# A minibinder against a DUF6883 domain-containing protein from Methylobacterium

The covered surface of this Methylobacterium DUF6883 domain-containing protein spanned helices, strands and loops. It mixed lysines and arginines with tyrosines and aliphatic patches, and one loop presented a histidine and a leucine.

Target sequence: MNPAKIVGYLLNLHHALGGPKAQFFLAFGFSVSDPETLGRAILDHAVPDHFAGRVVGKAGDIRLVYAGPIRTPDGRNPRIRTVWLAEAHNTARFITAYPDR

Starting binder, 84 residues: MSREAKVENGKLILYSEEDNYLIVMDEKKVKERFPEMYKALLEVIDEFNKAEESGDEEKAAILFDELVDPFYQIDTELALAELN

Co-folded model of the target and the binder:
């Protein structure tokens, strides 16, 4: 997980695009001082029990969508979606995470 | 160019040859379904293109990476809605 994306985007309240996501994650107990906790929670969210499907984009890209509770420091574990871009050799790259409301 | 983020002919476009990004979204649909994100997208797209034009490669790269997230979020949600 890229720490710069976590601190600079997902946990940055002042980012024009990422601010609402930062408001969400910080409200559930994640912290800029411990970005690895959010990074691990996102990785742990993409488990088989959360698999919600494959979406093929118009350009032919394959996206793996996971939906389910994310483990949060405050224990409320809200429902989110994570989206991953499928790559060669059965790997996937994290792209985005957001509330599933 | 090896990357682009723009509004052209009623489409919101994100393209990167190196990272294999290609997203083309209908601008009106994005504005209707995600009005707050749409407004923020236009602002960051404008900042990205200004950085590109001024030759500020570091700023342009940061802004482009930040655009990837909302483009994929919106496009994926639009695609999921069409499956209903």

The binder's third helix made most of the contacts, assisted by its second helix and third strand. All structures and effects on binding described here were inferred by computation, not observed. Each mutant was made from, and compared with, the template, meaning the best design up to that point; only a better-ranked mutant replaced it.

## E77D + L80M

In the binder's third helix, Glu77 formed a salt bridge with target Arg81 and a hydrogen bond with target Tyr98, while Leu80 rested on target Val55. The mutant ranked worse. Both new residues kept those interactions, so the contacts did not explain the decline.

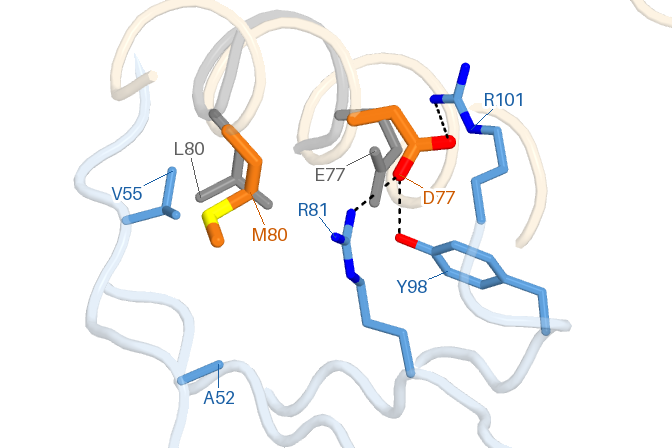
E77D + L80M beside target Val55, Arg81 and Tyr98, with old side chains gray, new ones orange and target residues blue. These views use one predicted model apiece and draw its polar contacts as dashes; the text goes by what most predictions agree on, which may be fewer bonds.

## Q73I + A79F

Binder Gln73 hydrogen-bonded to target Lys21 and lay against Tyr98; binder Ala79 grazed target Val55. Predicted binding was far weaker. Ile73 met target Thr96 and Tyr98, and Phe79 reached Val55, but the hydrogen bond vanished, as did packing against target Leu17 and Arg93. The added nonpolar contact apparently could not compensate.

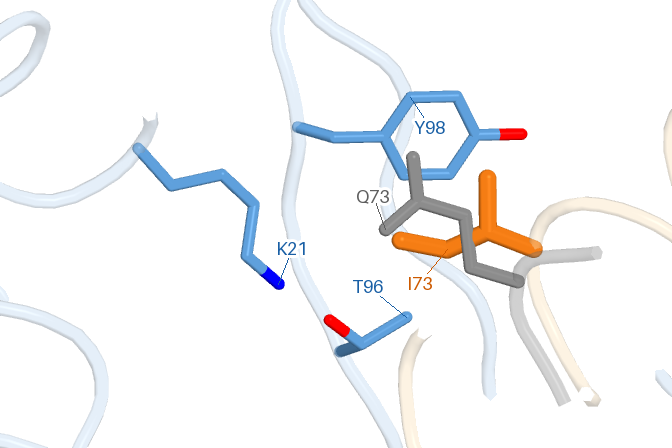
Q73I with target Lys21, Thr96 and Tyr98.

## E66D + Y72R + L80F

Binder Glu66 touched the target's Tyr9 and His15, binder Tyr72 its Arg63 and Ile95, and binder Leu80 its Val55. This mutant ranked far worse and could not be placed reliably. An arginine facing Arg63 may have been repelled, though no substitution was tested alone.

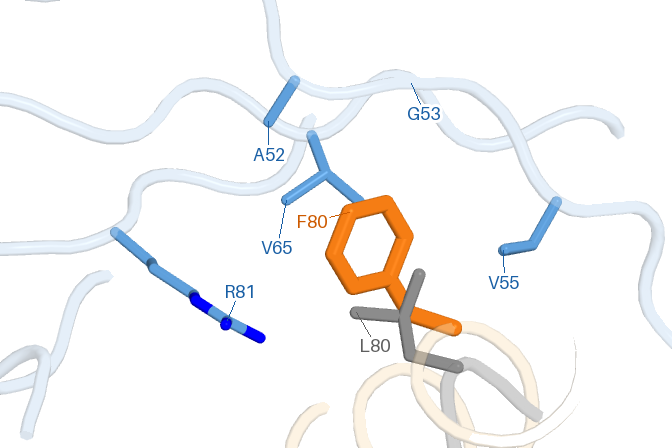
L80F near target Val55, Val65 and Arg81.

## I23V + V24L + A79K

The binder's strand residues Ile23 and Val24 and its helical Ala79 only brushed target Arg63, Lys58 and Val55, respectively. Predicted binding was essentially unchanged, and the template stayed. Leu24 now met Lys58, and Lys79 lay along target Val55 to Gly57, suggesting that extra contact here counted for little.

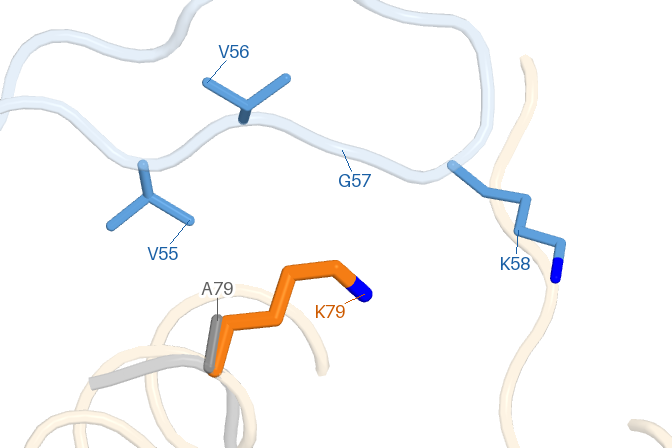
A79K alongside target Val55 to Lys58.

## E66K + E77G

Binder Glu66 hydrogen-bonded to target His15, and binder Glu77 engaged target Arg81 and Tyr98. By the model, the mutant was far less likely to bind. No dependable complex emerged, plausibly because removing two acids and adding a lysine ill suited a surface rich in positive charge.

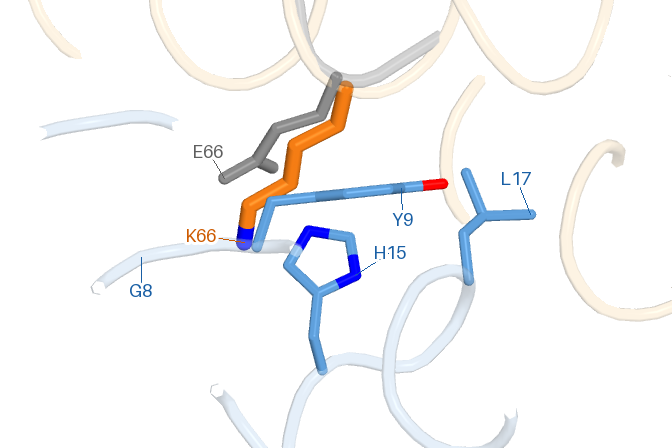
E66K overlaid on the template's pose, near target Tyr9, His15 and Leu17.

## I62F + E66S + A79L

Along the binder's third helix, Ile62 had no lasting contact, Glu66 met target Tyr9 and His15, and Ala79 skimmed target Val55. The mutant was predicted to bind more tightly and became the template. Phe62 lay against His15, Ser66 retained the hydrogen bond to it, and Leu79 reached Val55. A small polar residue may have left room for the neighboring ring, but credit could not be divided among the three.

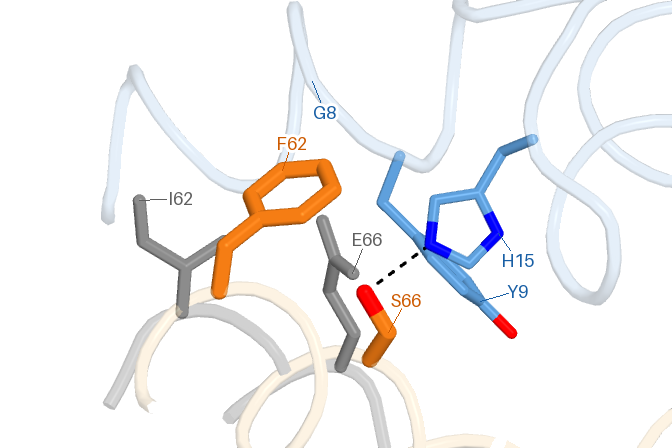
I62F + E66S with target Gly8, Tyr9 and His15.

## Q73N + E77I

Binder Gln73 bonded to target Lys21, and binder Glu77 to target Arg81 and Tyr98. Predicted binding weakened. Asn73 kept its hydrogen bond, but Ile77 merely leaned on Tyr98, and binder Phe62 left target His15. Losing the carboxylate's polar interactions was a likely cost.

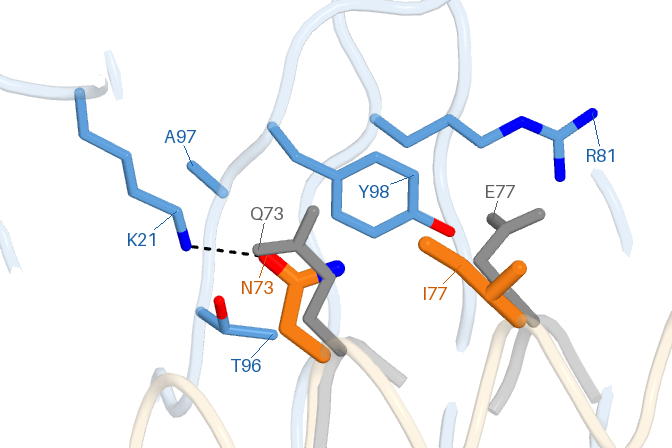
Q73N + E77I near target Lys21, Arg81 and Tyr98.

## L22A + Y72G

Leu22, in the binder's third strand, touched target Ala59, while binder Tyr72 covered target Arg63 and Ile95. The mutant ranked far worse. Both smaller residues scarcely reached the target, and binder Tyr21 lost its hold on target Arg93. The truncations probably left the interface poorly filled.

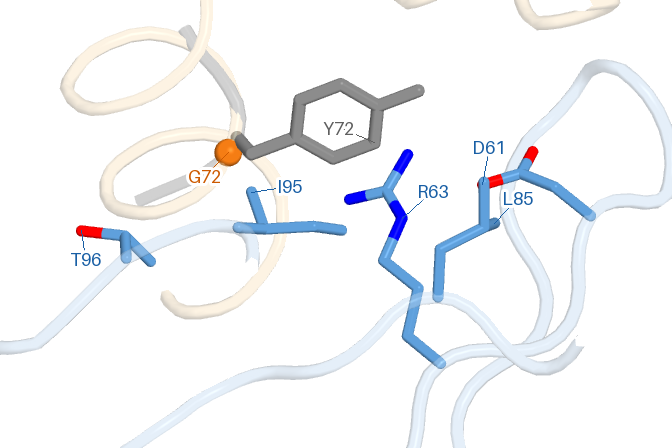
Y72G with target Arg63, Ile95 and Thr96.

## F62N + L79Y

Binder Phe62 rested on target His15, and binder Leu79 on target Val55. Binding became far less likely, by the model, which found no trustworthy arrangement. Loss of the ring at 62 or added bulk at 79 could have been responsible.

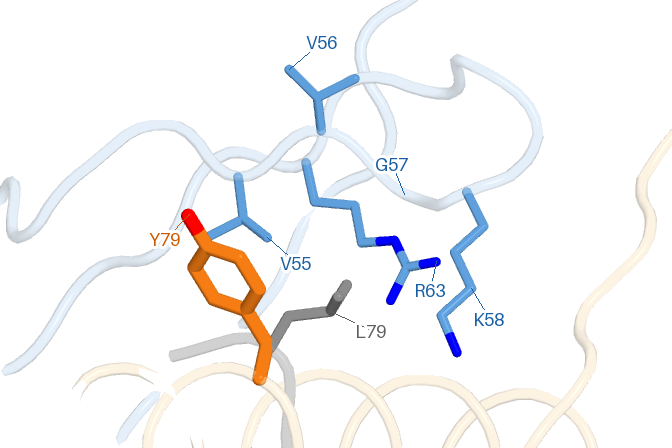
L79Y overlaid on the template's pose, near target Val55, Lys58 and Arg63.

## D19E + L41A + D75Y

The binder's loop residue Asp19 made a backbone hydrogen bond with target Arg93, its second-helix Leu41 touched target Leu17, and its Asp75 paired with target Arg63. The mutant ranked far worse. Its placement was uncertain, perhaps because a hydrophobic contact and a salt bridge were sacrificed together.

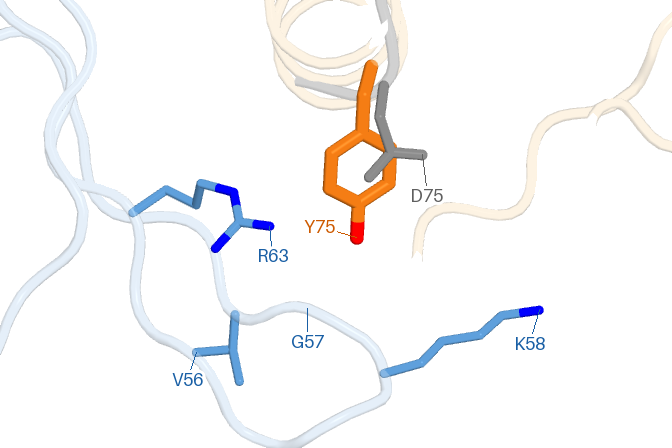
D75Y beside target Lys58 and Arg63.

## Q73W + D75Q + E77W

Binder Gln73, Asp75 and Glu77 were polar partners of target Lys21, Arg63 and Arg81, respectively. Predicted binding was far weaker, with no reliable bound structure. Two bulky indoles and a neutral amide presumably matched those positive charges poorly.

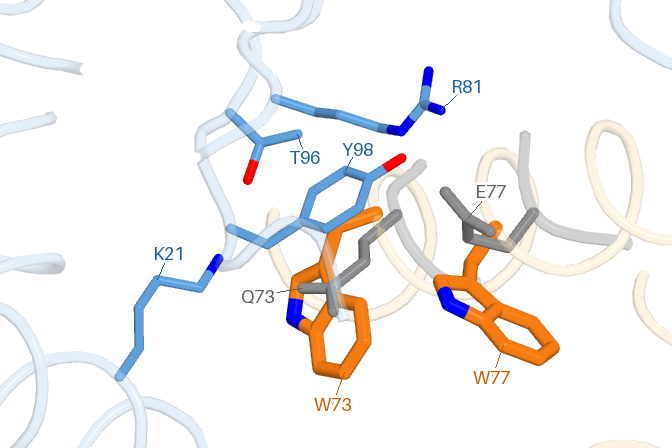
Q73W + E77W with target Lys21, Arg81 and Tyr98.

## L41H + Q73H

Binder Leu41 contacted target Leu17, and binder Gln73 met target Lys21 and Tyr98. The mutant was predicted to bind more weakly. Both histidines kept these partners, although binder Phe62 lost target His15. That loss, or a polar ring against Leu17, may have contributed.

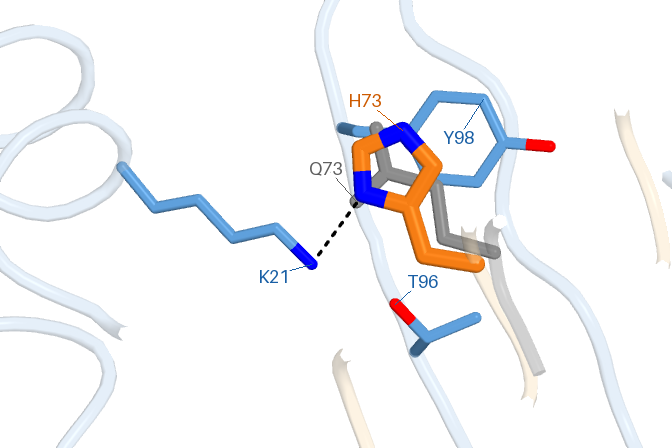
Q73H near target Lys21, Thr96 and Tyr98.

## A40G + L78F

Ala40, in the binder's second helix, sat against target Leu17; Leu78, in its third, made no persistent contact. The mutant ranked better, and both substitutions were carried forward. Gly40 only grazed target Ala16 and Leu17, and Phe78 stayed off the interface, so the contacts left the gain unexplained.

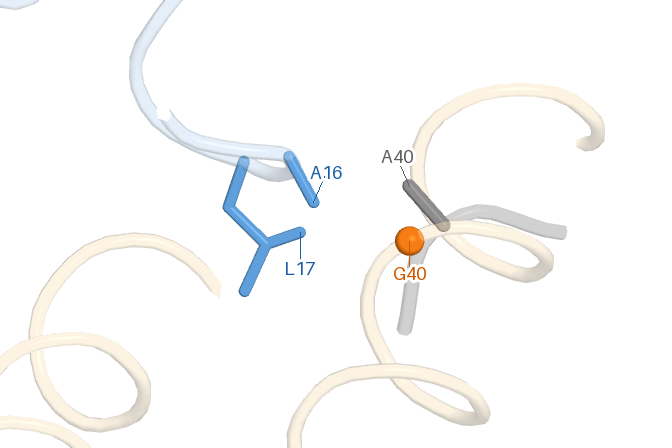
A40G beside target Ala16 and Leu17.

## S54A + P70G

Binder Ser54 had no regular target partner, whereas Pro70, within the binder's third helix, touched target Leu17. Predicted binding strengthened, making this mutant the template. Ala54 remained uninvolved and Gly70 hardly met the target. Binder Met37, Glu43 and Phe62 gained packing against target Leu17, Ala16 and Tyr9, respectively, while other packing, including that of binder Val44, lapsed. Removing the proline may have let the helices resettle, though its effect was not isolated.

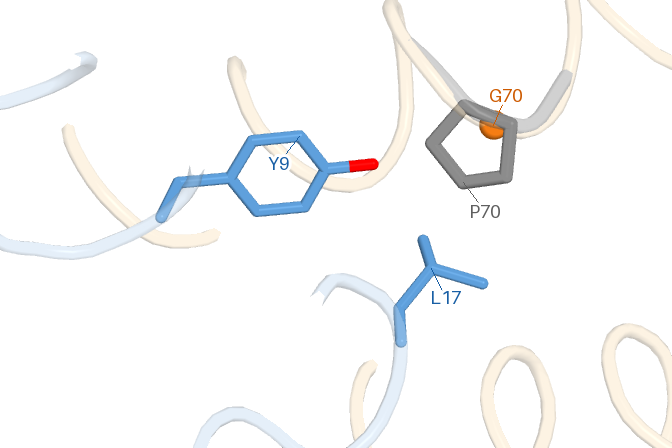
P70G with target Tyr9 and Leu17.

## S66A + D75E + E77L

Binder Ser66 bonded to target His15, binder Asp75 to target Arg63, and binder Glu77 to target Arg81 and Tyr98. The mutant ranked worse. Glu75 preserved its salt bridge, but Ala66 and Leu77 kept only packing, against target Tyr9 and Tyr98. The missing polar bonds were the likely cause.

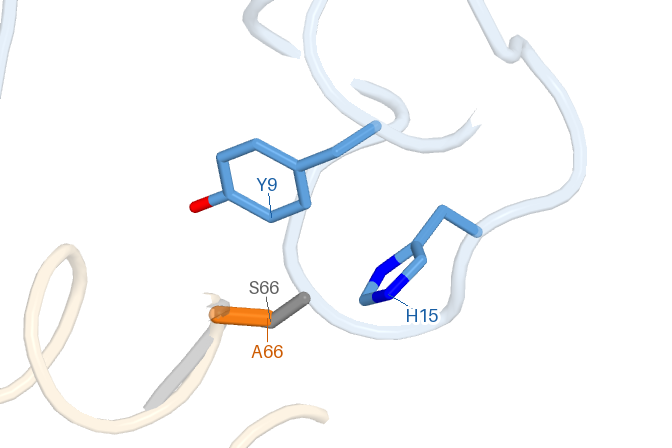
S66A beside target Tyr9 and His15.

## Y21L + D65P + D69M

Binder Tyr21 lay on target Leu85 and Arg93, and binder Asp65 paired with target Lys5. Binder Asp69 bridged the target's Lys5 and Lys21 and hydrogen-bonded to its Tyr9 and Thr96. The mutant was predicted to bind far more weakly. Leu21 disengaged, Pro65 touched Tyr9, and Met69 met target Ile6 and Thr96. Dismantling the charged network probably mattered, and proline may have strained the helix.

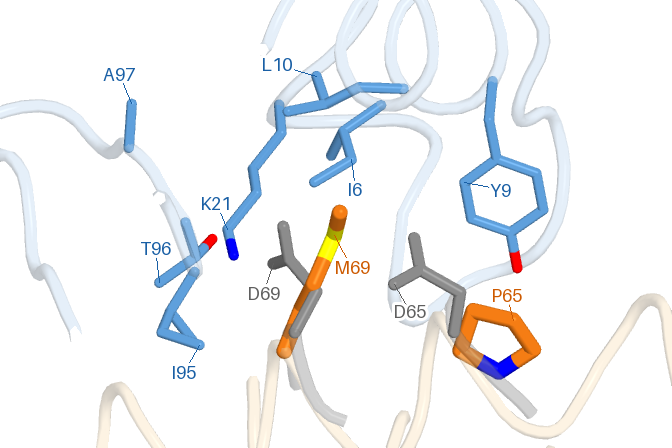
D65P + D69M near target Ile6, Tyr9, Lys21 and Thr96.

## L41F + S66D + L80A

Binder Leu41 touched the target's Leu17, binder Ser66 its Tyr9 and His15, and binder Leu80 its Val55 and Arg81. This combination ranked far worse. Phe41 and Asp66 held their partners, but Ala80 lost contact, and binder Phe62 parted from target Gly8, Tyr9 and His15. Poorer packing toward both ends of the helix may explain the drop.

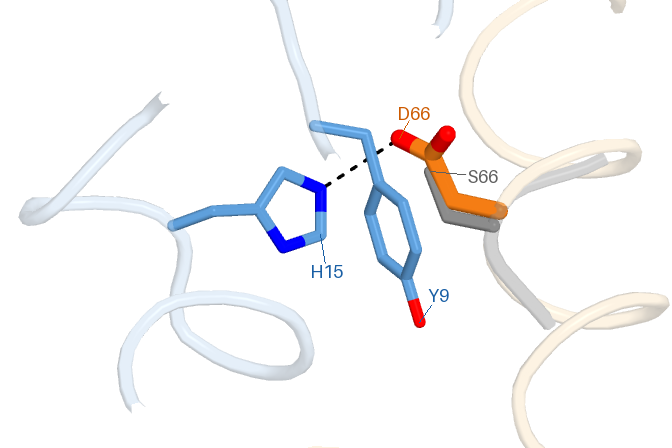
S66D with target Tyr9 and His15.

## D65F + L67A

Binder Asp65 formed a salt bridge with target Lys5, while binder Leu67 brushed target Leu17. The model judged binding far less likely. Phe65 only skimmed Lys5, Ala67 had no lasting contact, and binder Val68 lost target Ile95. The missing charge was one plausible cause; Leu67 may also have supported the binder's fold.

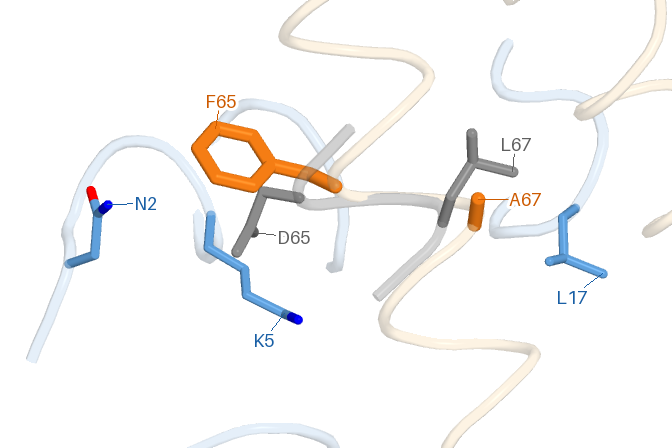
D65F + L67A near target Asn2, Lys5 and Leu17.

## G40A + S66E

These substitutions restored two starting residues. Binder Gly40 had grazed target Ala16 and Leu17, and binder Ser66 had met target Tyr9 and His15. Predicted binding was far weaker. Ala40 regained Leu17, and Glu66 hydrogen-bonded to His15 and the target backbone from Ala16 to Gly18. However, binder Glu43, Phe62 and Val68 lost target Ala16, Tyr9 and Ile95, respectively, suggesting that the larger side chains disturbed the surrounding fit.

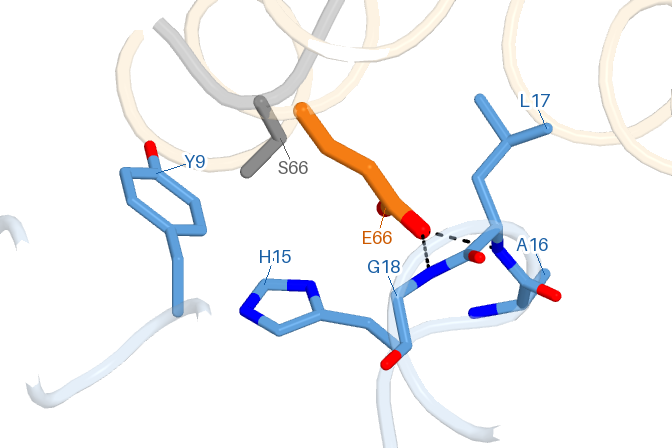
S66E beside target Tyr9 and His15 to Gly18.

## The resulting design

The best design was the S54A + P70G mutant, which carried A40G + S54A + I62F + E66S + P70G + L78F + A79L in all and ranked far better than the start. Its interface was predicted with confidence.

Final sequence: MSREAKVENGKLILYSEEDNYLIVMDEKKVKERFPEMYKGLLEVIDEFNKAEEAGDEEKAAFLFDSLVDGFYQIDTEFLLAELN

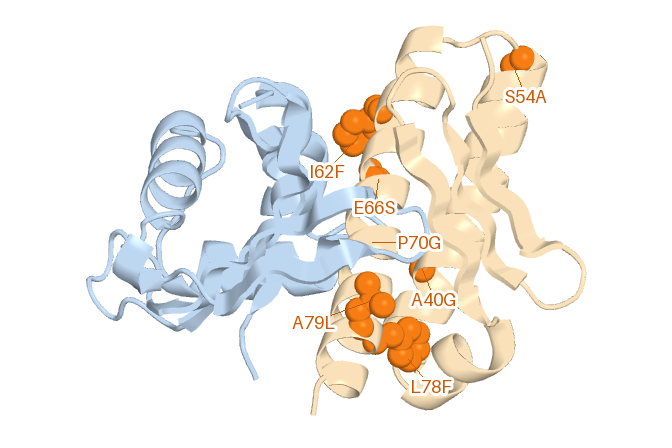
The whole final complex, with the target pale blue, the binder pale orange and side chains that differ from the start as orange spheres.

## What this target wanted from a binder

The predictions favored a helix presenting acids to the target's positive charges: binder Asp65 to target Lys5, Asp69 to target Lys5 and Lys21, Asp75 to target Arg63, and Glu77 to target Arg81. Binder Gln73 and Thr76 added hydrogen bonds to Lys21 and Arg63.

Around that network, the preferred binder had aromatic rings at 62, against target Tyr9 and His15, at 72, against target Arg63 and Ile95, and at 21, against target Leu85 and Arg93. Its Leu79 and Leu80 covered target Val55, its Met37 and Leu41 target Leu17, and its Leu22 target Ala59. Near the target's His15 to Leu17 loop, the predictions favored small binder residues: serine at 66 and glycine at 40 and 70.

Because substitutions always came in groups, each preference remained an inference. The predictions disfavored combinations that neutralized the interface acids, cut back the large packing residues, or replaced Ser66 with an acid, even when new contacts appeared.